# Designing a minibinder against a DnaA C-terminal domain protein

The target is a Bradyrhizobium protein containing a C-terminal domain of the kind found in DnaA, the initiator of chromosomal replication. Its site combines hydrophobic helix surfaces, loops with exposed backbone, and several basic side chains.

Target sequence: MSGTIEAPGGRLGSIISELAQWASPDLINLSHAIIEMVERRGSAKQPSLKQIKEAVAAVAGVSVEDLSSERRDRDVKRPRKVAMALCKHMTLAGYRRIGKAFERDLTAAQRACRQLEPLIAFAGKTMSPDAAIGDWARLMLANYEHIVGAD

The binder is a three-helix protein of 65 residues.

Starting sequence: SFERIVDELVRTMAELGGEEALDIFKDLVHDEVESAGSGLSRRSVDQINRVFNEVERRLRELAAQ

Modelled complex:
Amino acid sequence: MSGTIEAPGGRLGSIISELAQWASPDLINLSHAIIEMVERRGSAKQPSLKQIKEAVAAVAGVSVEDLSSERRDRDVKRPRKVAMALCKHMTLAGYRRIGKAFERDLTAAQRACRQLEPLIAFAGKTMSPDAAIGDWARLMLANYEHIVGAD
Amino acid sequence: SFERIVDELVRTMAELGGEEALDIFKDLVHDEVESAGSGLSRRSVDQINRVFNEVERRLRELAAQ
Repeated sequence: MSGTIEAPGGRLGSIISELAQWASPDLINLSHAIIEMVERRGSAKQPSLKQIKEAVAAVAGVSVEDLSSERRDRDVKRPRKVAMALCKHMTLAGYRRIGKAFERDLTAAQRACRQLEPLIAFAGKTMSPDAAIGDWARLMLANYEHIVGAD
Repeated sequence: SFERIVDELVRTMAELGGEEALDIFKDLVHDEVESAGSGLSRRSVDQINRVFNEVERRLRELAAQ
């Protein structure tokens, strides 16, 4: 009964099955051990993926819908990648969840986030963890071509 | 304890499927944190992601051998 769920097939299904063997207390304990490593001094809460999309769209002068669309012009493509990179930086979401938020697959999200790693690193030298999402987005877009290069 | 957690995660994720396993694990942790409370501060997320980013880096190195 409890062991018969709709498991994904193949390699993904095997990974999910192995992780599911971790009892909820074990996952919570590991999560708490990670959290205990961190300082609890911060004024801002973790943003949602939706909040990140909204803030980046506003800074870039595009609609939130544009960030999830198939538009590939520079005015949308760069803000979309910036938003994905900020989702990875400011939340605990994995690439699959980030991809879903932008109507992209895991690989597209991973590629975008890795491409923008130098840009995140650059912005992080200037920004505090509590800095507004829009300030991160503005700095990253302004330095996109210099750090990442032309698309 | 940072090094110990990173070492344990790298070993476990490499056995389960490498970077794909890490991605699934991150989403499971995300969901557990959300269900347990009101979420984390951004500084806490940054510090946890230092762990996850180091694990990802080591898994990429192992895959490149």

All structures and outcomes here come from computer prediction, with no binding measured. Each round applies one or more swaps to the running best, initially the starting design.

## The loop contacts and the hydrophobic face

Round 1 combines G17L, R42Q and S44R, and is predicted to be very harmful. Originally, the binder's G17 backbone hydrogen-bonds to target R11, while its R42 and S44 bond to target backbone at A44, A131 and E39. The variant has no reliable pose. Crowding or lost loop contacts could be responsible, but the swaps cannot be separated.

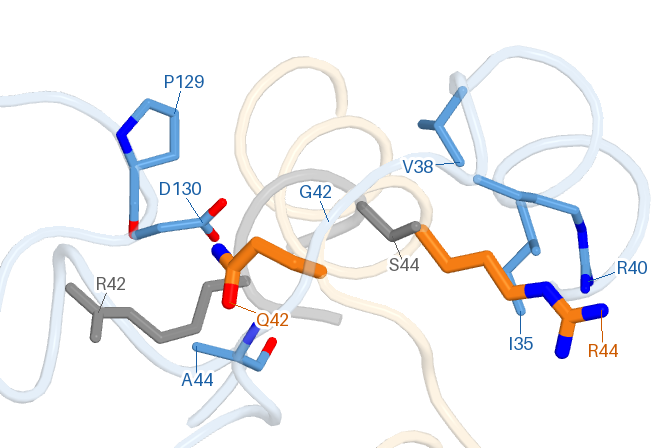
R42Q and S44R overlaid on the earlier pose near target V38, A44 and D130, with old side chains gray, new ones orange and target residues blue. The close-ups each come from a single predicted structure, whose polar contacts are dashed; the text follows the consensus of the predictions, so the two can differ.

In round 2, F25L alone gives a far poorer predicted binder. The binder's F25 rests against target L27 and L30, and with leucine the model finds no convincing complex. Since both side chains are hydrophobic, the ring's size or shape probably matters.

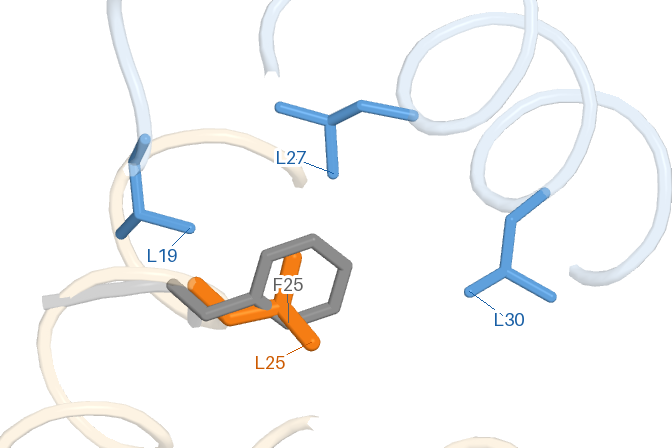
F25L beside target L19, L27 and L30.

## The basic patch and neighboring backbone

Round 3, with F2Y, A21Y and E56R, badly underperforms in silico. Binder F2 and A21 touch target M37 and I15, and binder E56 forms salt bridges with target K88 and R114. Arginine would bring positive charge to that positive pair, one possible reason the pose becomes uncertain.

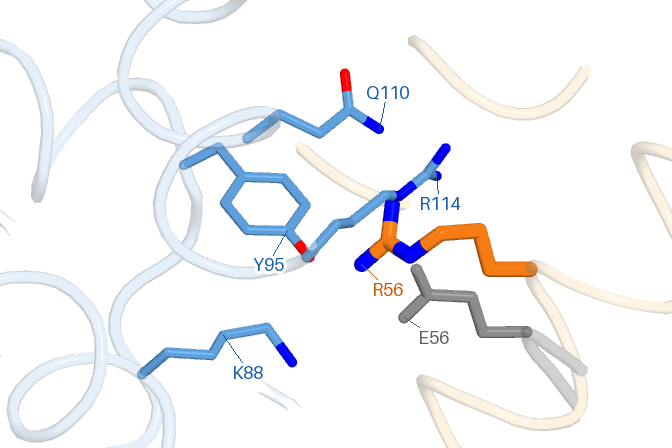
E56R near target K88, Y95 and R114.

Round 4 pairs H30E with E56D and yields a much poorer predicted binder. The binder's H30 lies against target L92 and R97, a fit glutamate may not reproduce. Aspartate keeps the charge at 56 but shortens its reach. No dependable pose remains to distinguish these explanations.

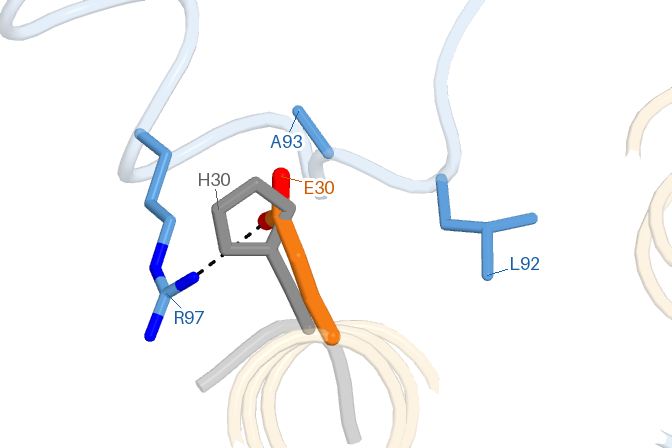
H30E beside target L92, A93 and R97.

D27E and R42K, in round 5, are predicted to be strongly harmful together. Binder D27 bonds to the target's G94 backbone and pairs with target R97. Both swaps preserve charge, yet the binder cannot be placed reliably, suggesting that geometry matters at one or both positions.

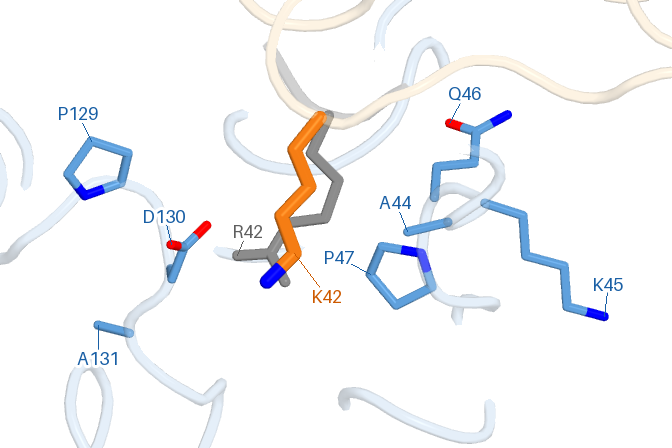
R42K among target A44, P47, D130 and A131.

Round 6 tries D23S with I48M and underperforms severely in silico. The binder's D23 hydrogen-bonds to the backbone of target Y95 and R96, and its I48 nestles among target I34, V38 and L92. Serine is shorter and uncharged, and methionine is more flexible. Either might explain the lack of a clear pose.

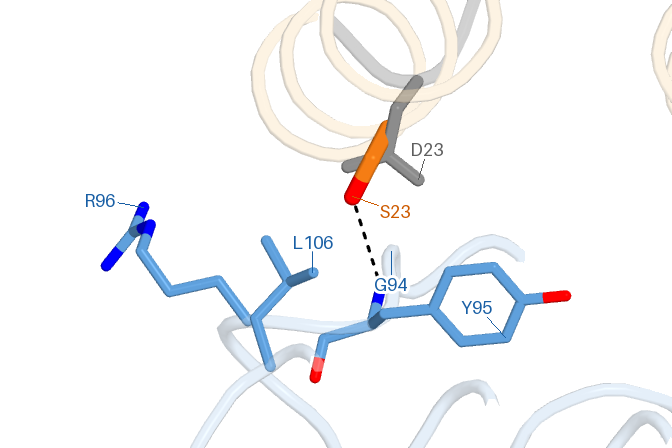
D23S near target G94, Y95 and R96.

## The first and third helices and their neighbors

Round 7 makes only M13Y, which is predicted to be very harmful. Binder M13 has no consistent target contact, so the contacts do not explain why the pose becomes unreliable. The ring might disturb the binder's own packing.

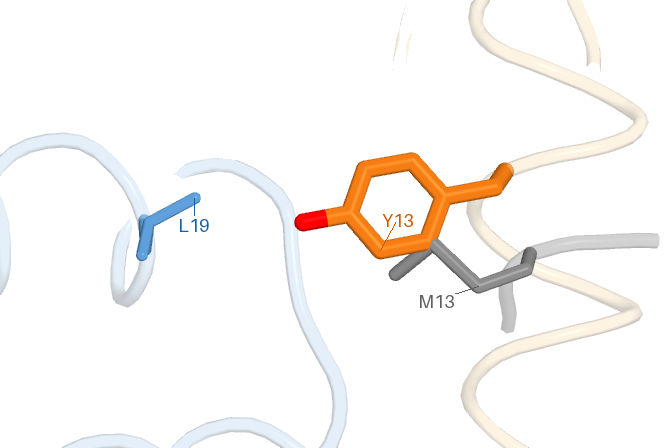
M13Y near target L19.

With R42K, N49A and E56Y, round 8 produces a far poorer predicted binder. Alanine cannot make the side-chain hydrogen bonds available to binder N49, which engages the backbone of target K88, H89 and T91. Tyrosine removes the charge at 56, and 42 changes too. The model settles on no pose, and the cause stays unresolved.

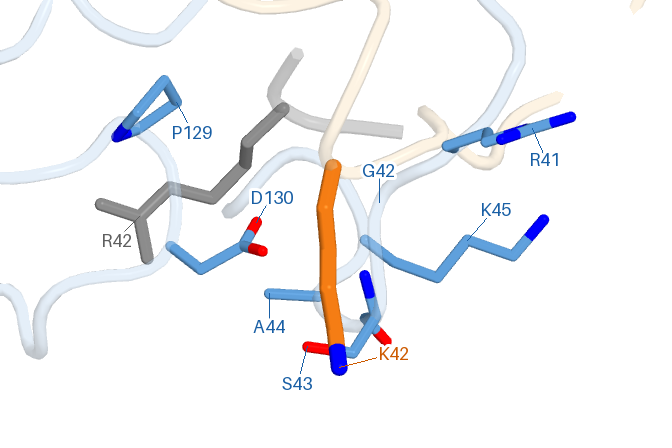
R42K overlaid on the earlier pose near target A44, P129 and D130.

Round 9 brings E20D, Q47W and E56R, and greatly underperforms in silico. The swaps shorten the binder's partner for target R11, add bulk where binder Q47 meets target V38 and E39, and reverse the charge at 56. Any could account for the absence of a trustworthy complex.

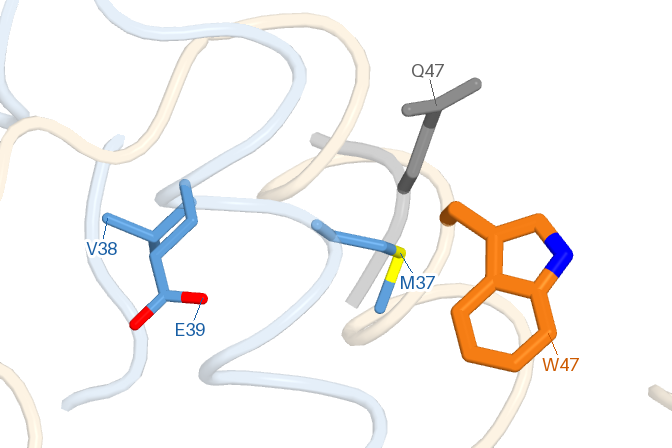
Q47W beside target M37, V38 and E39.

Round 10 combines D31A, R43E and Q47T and is predicted to be harmless, leaving the running best in place. Binder A31 loses the salt bridge to target R97. Binder T47 still touches target V38 but drops the bond to the E39 backbone, and position 43 only grazes the target before and after. The lost bonds appear dispensable in this combination.

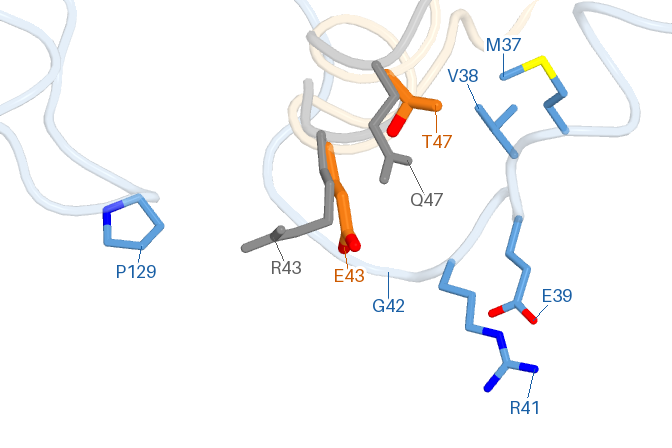
Q47T and R43E near target V38, E39 and R41.

## The edges of the hydrophobic face

In round 11, E8R, I24V and Q47E give a better predicted binder, which becomes the running best. Binder position 8, previously without a steady partner, now forms a salt bridge with target D26 and lies against target L30. Binder V24 gives up isoleucine's contacts with target L12, I15, I16 and L19, and E47 also loses steady contact. The new charge pair may outweigh these losses, though no variant isolates it.

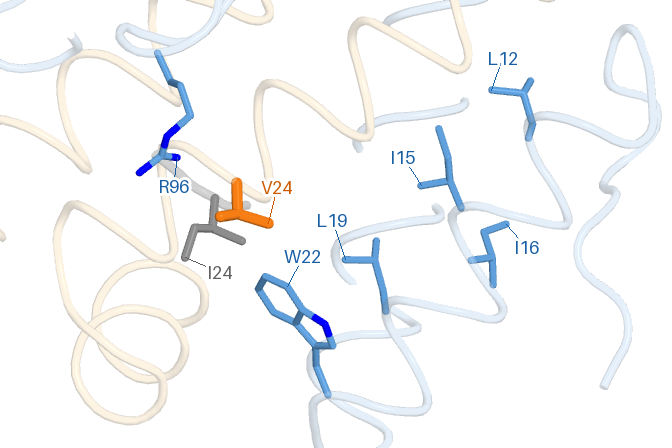
I24V near target L12, I15, I16 and L19.

Round 12 tries E20F, L28E and E32F, a set predicted to be highly harmful. None of these binder positions steadily touches the target in the running best, so contacts do not explain the loss of a credible pose. Rearranging charged and oily residues might unsettle the binder's second helix.

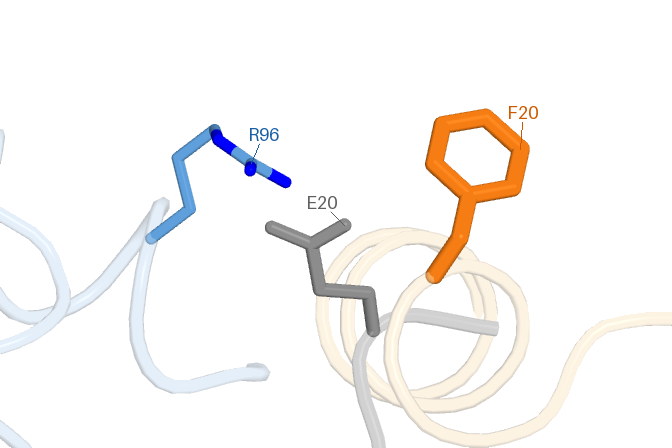
E20F overlaid on the earlier pose near target R96.

Round 13, I5L with L40V, underperforms by a wide margin in silico. Binder position 5 moves from target A33 to L30. Binder V40 keeps the backbone bond with target Q46 and adds contact with target V38. The contacts offer no clear cause, and added contacts evidently do not guarantee a better prediction.

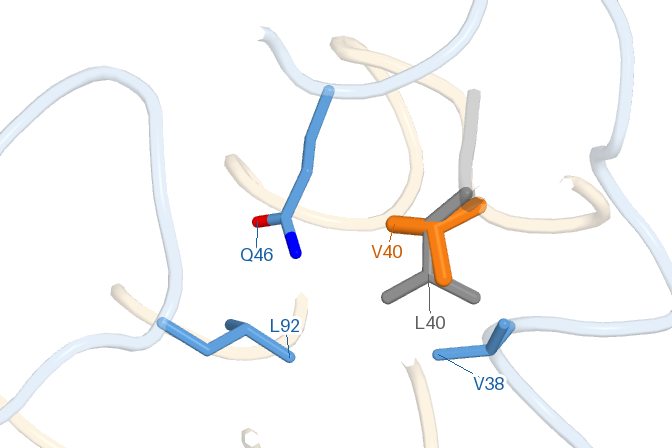
L40V beside target V38, Q46 and L92.

S35Q, in round 14, is predicted to be harmless and is not carried forward. Neither side chain holds a steady target contact, which fits the unchanged outcome, although binder R42 gains a bond to the target's P129 backbone.

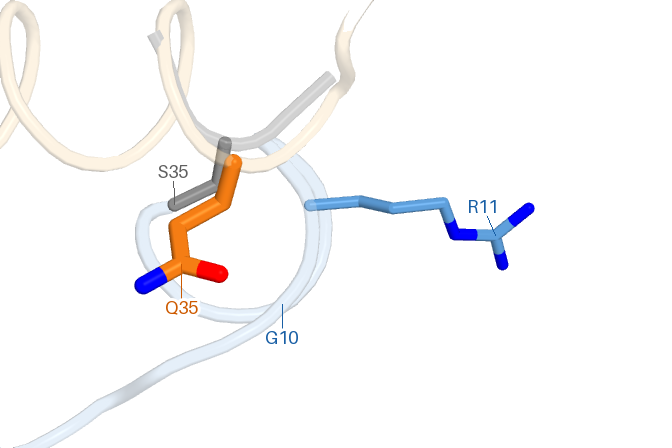
S35Q near target G10 and R11.

Round 15 makes E19D, V29Y and H30V, giving a much poorer predicted binder. Binder D19 keeps the salt bridge to target R114, and binder V30 still touches target L92 and R97 but loses A93. Position 29, once barely in contact, now reaches target L27, L30, S31 and L92. Meanwhile, the binder's first helix loses contacts with target L30 and A33, so the tyrosine may be displacing it.

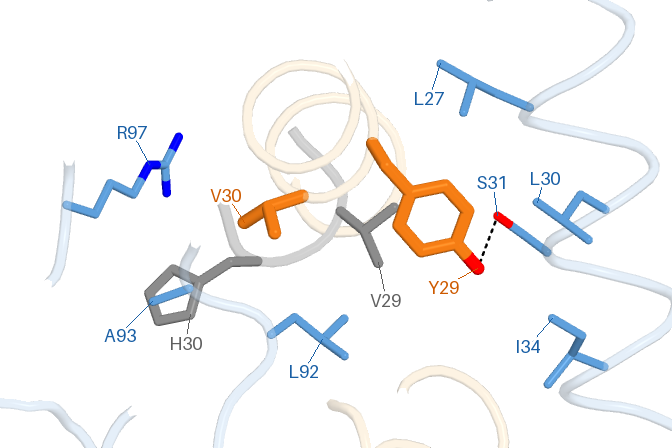
V29Y and H30V near target L30, S31, L92 and R97.

## The surface around target P129

Round 16 tests D46M alone, and it is predicted to be helpful. Binder D46 only brushes target H89, whereas methionine packs against target H89, M90, P129 and W136. Binder R42 and R43 gain nearby contacts too. A flexible, nonpolar chain probably suits this largely hydrophobic pocket better than a short, charged one. This variant is the new running best.

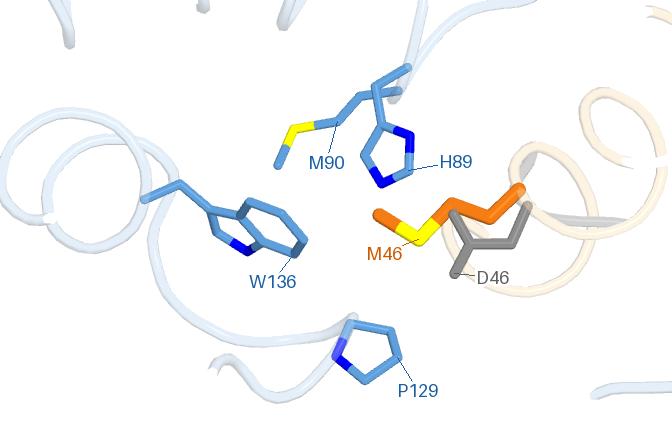
D46M among target H89, M90, P129 and W136.

Round 17 adds V24Q and R43E, outperforms the running best in silico, and replaces it. Binder position 24, by now touching target I16 and L19, shifts to target W22. Position 43 trades a salt bridge with target D130 for one with target R41 and keeps touching P129. R43E made no such bridge in round 10, so its role may depend on its neighbors, and neither swap can be credited alone.

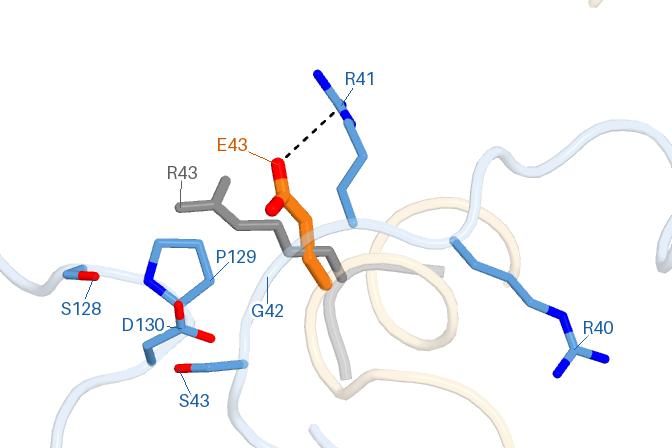
R43E near target R41, P129 and D130.

## What this target wants

The overall best carries E8R, I24Q, R43E, D46M and Q47E. It is a far better predicted binder than the start, with a confidently modelled interface.

Final sequence: SFERIVDRLVRTMAELGGEEALDQFKDLVHDEVESAGSGLSRESVMEINRVFNEVERRLRELAAQ

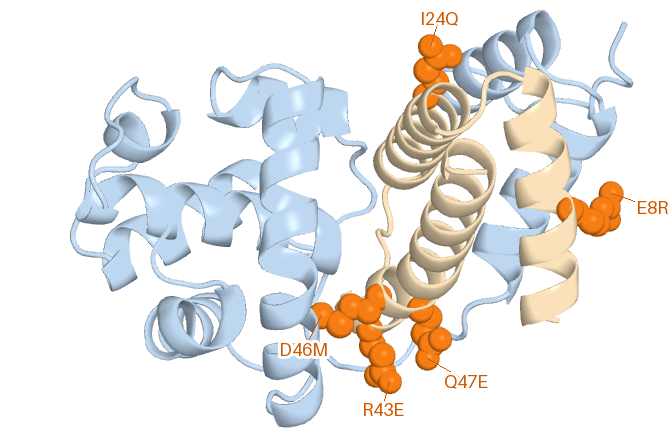
The final complex, with the target pale blue, the binder pale orange and side chains that differ from the start as orange spheres.

The predictions favor a hydrophobic center. Single swaps support phenylalanine at binder 25, against target L27 and I34, and methionine at binder 46, beside target M90 and W136. Binder I48 and F52 also cover target I34.

Around this center, the models favor keeping binder D23, D27, R42, S44 and N49 for hydrogen bonds to target backbone, and acidic E19, D27 and E56 facing target K88, R96, R97 and R114. These preferences are less certain, because those positions change only alongside others. The same caution applies to R8, Q24, E43 and E47, while positions 31, 35 and 47 appear tolerant of some change.

The predictions argue against leucine at 25, tyrosine at 13 and, more tentatively, replacing R42 or E56, even with a residue of the same charge.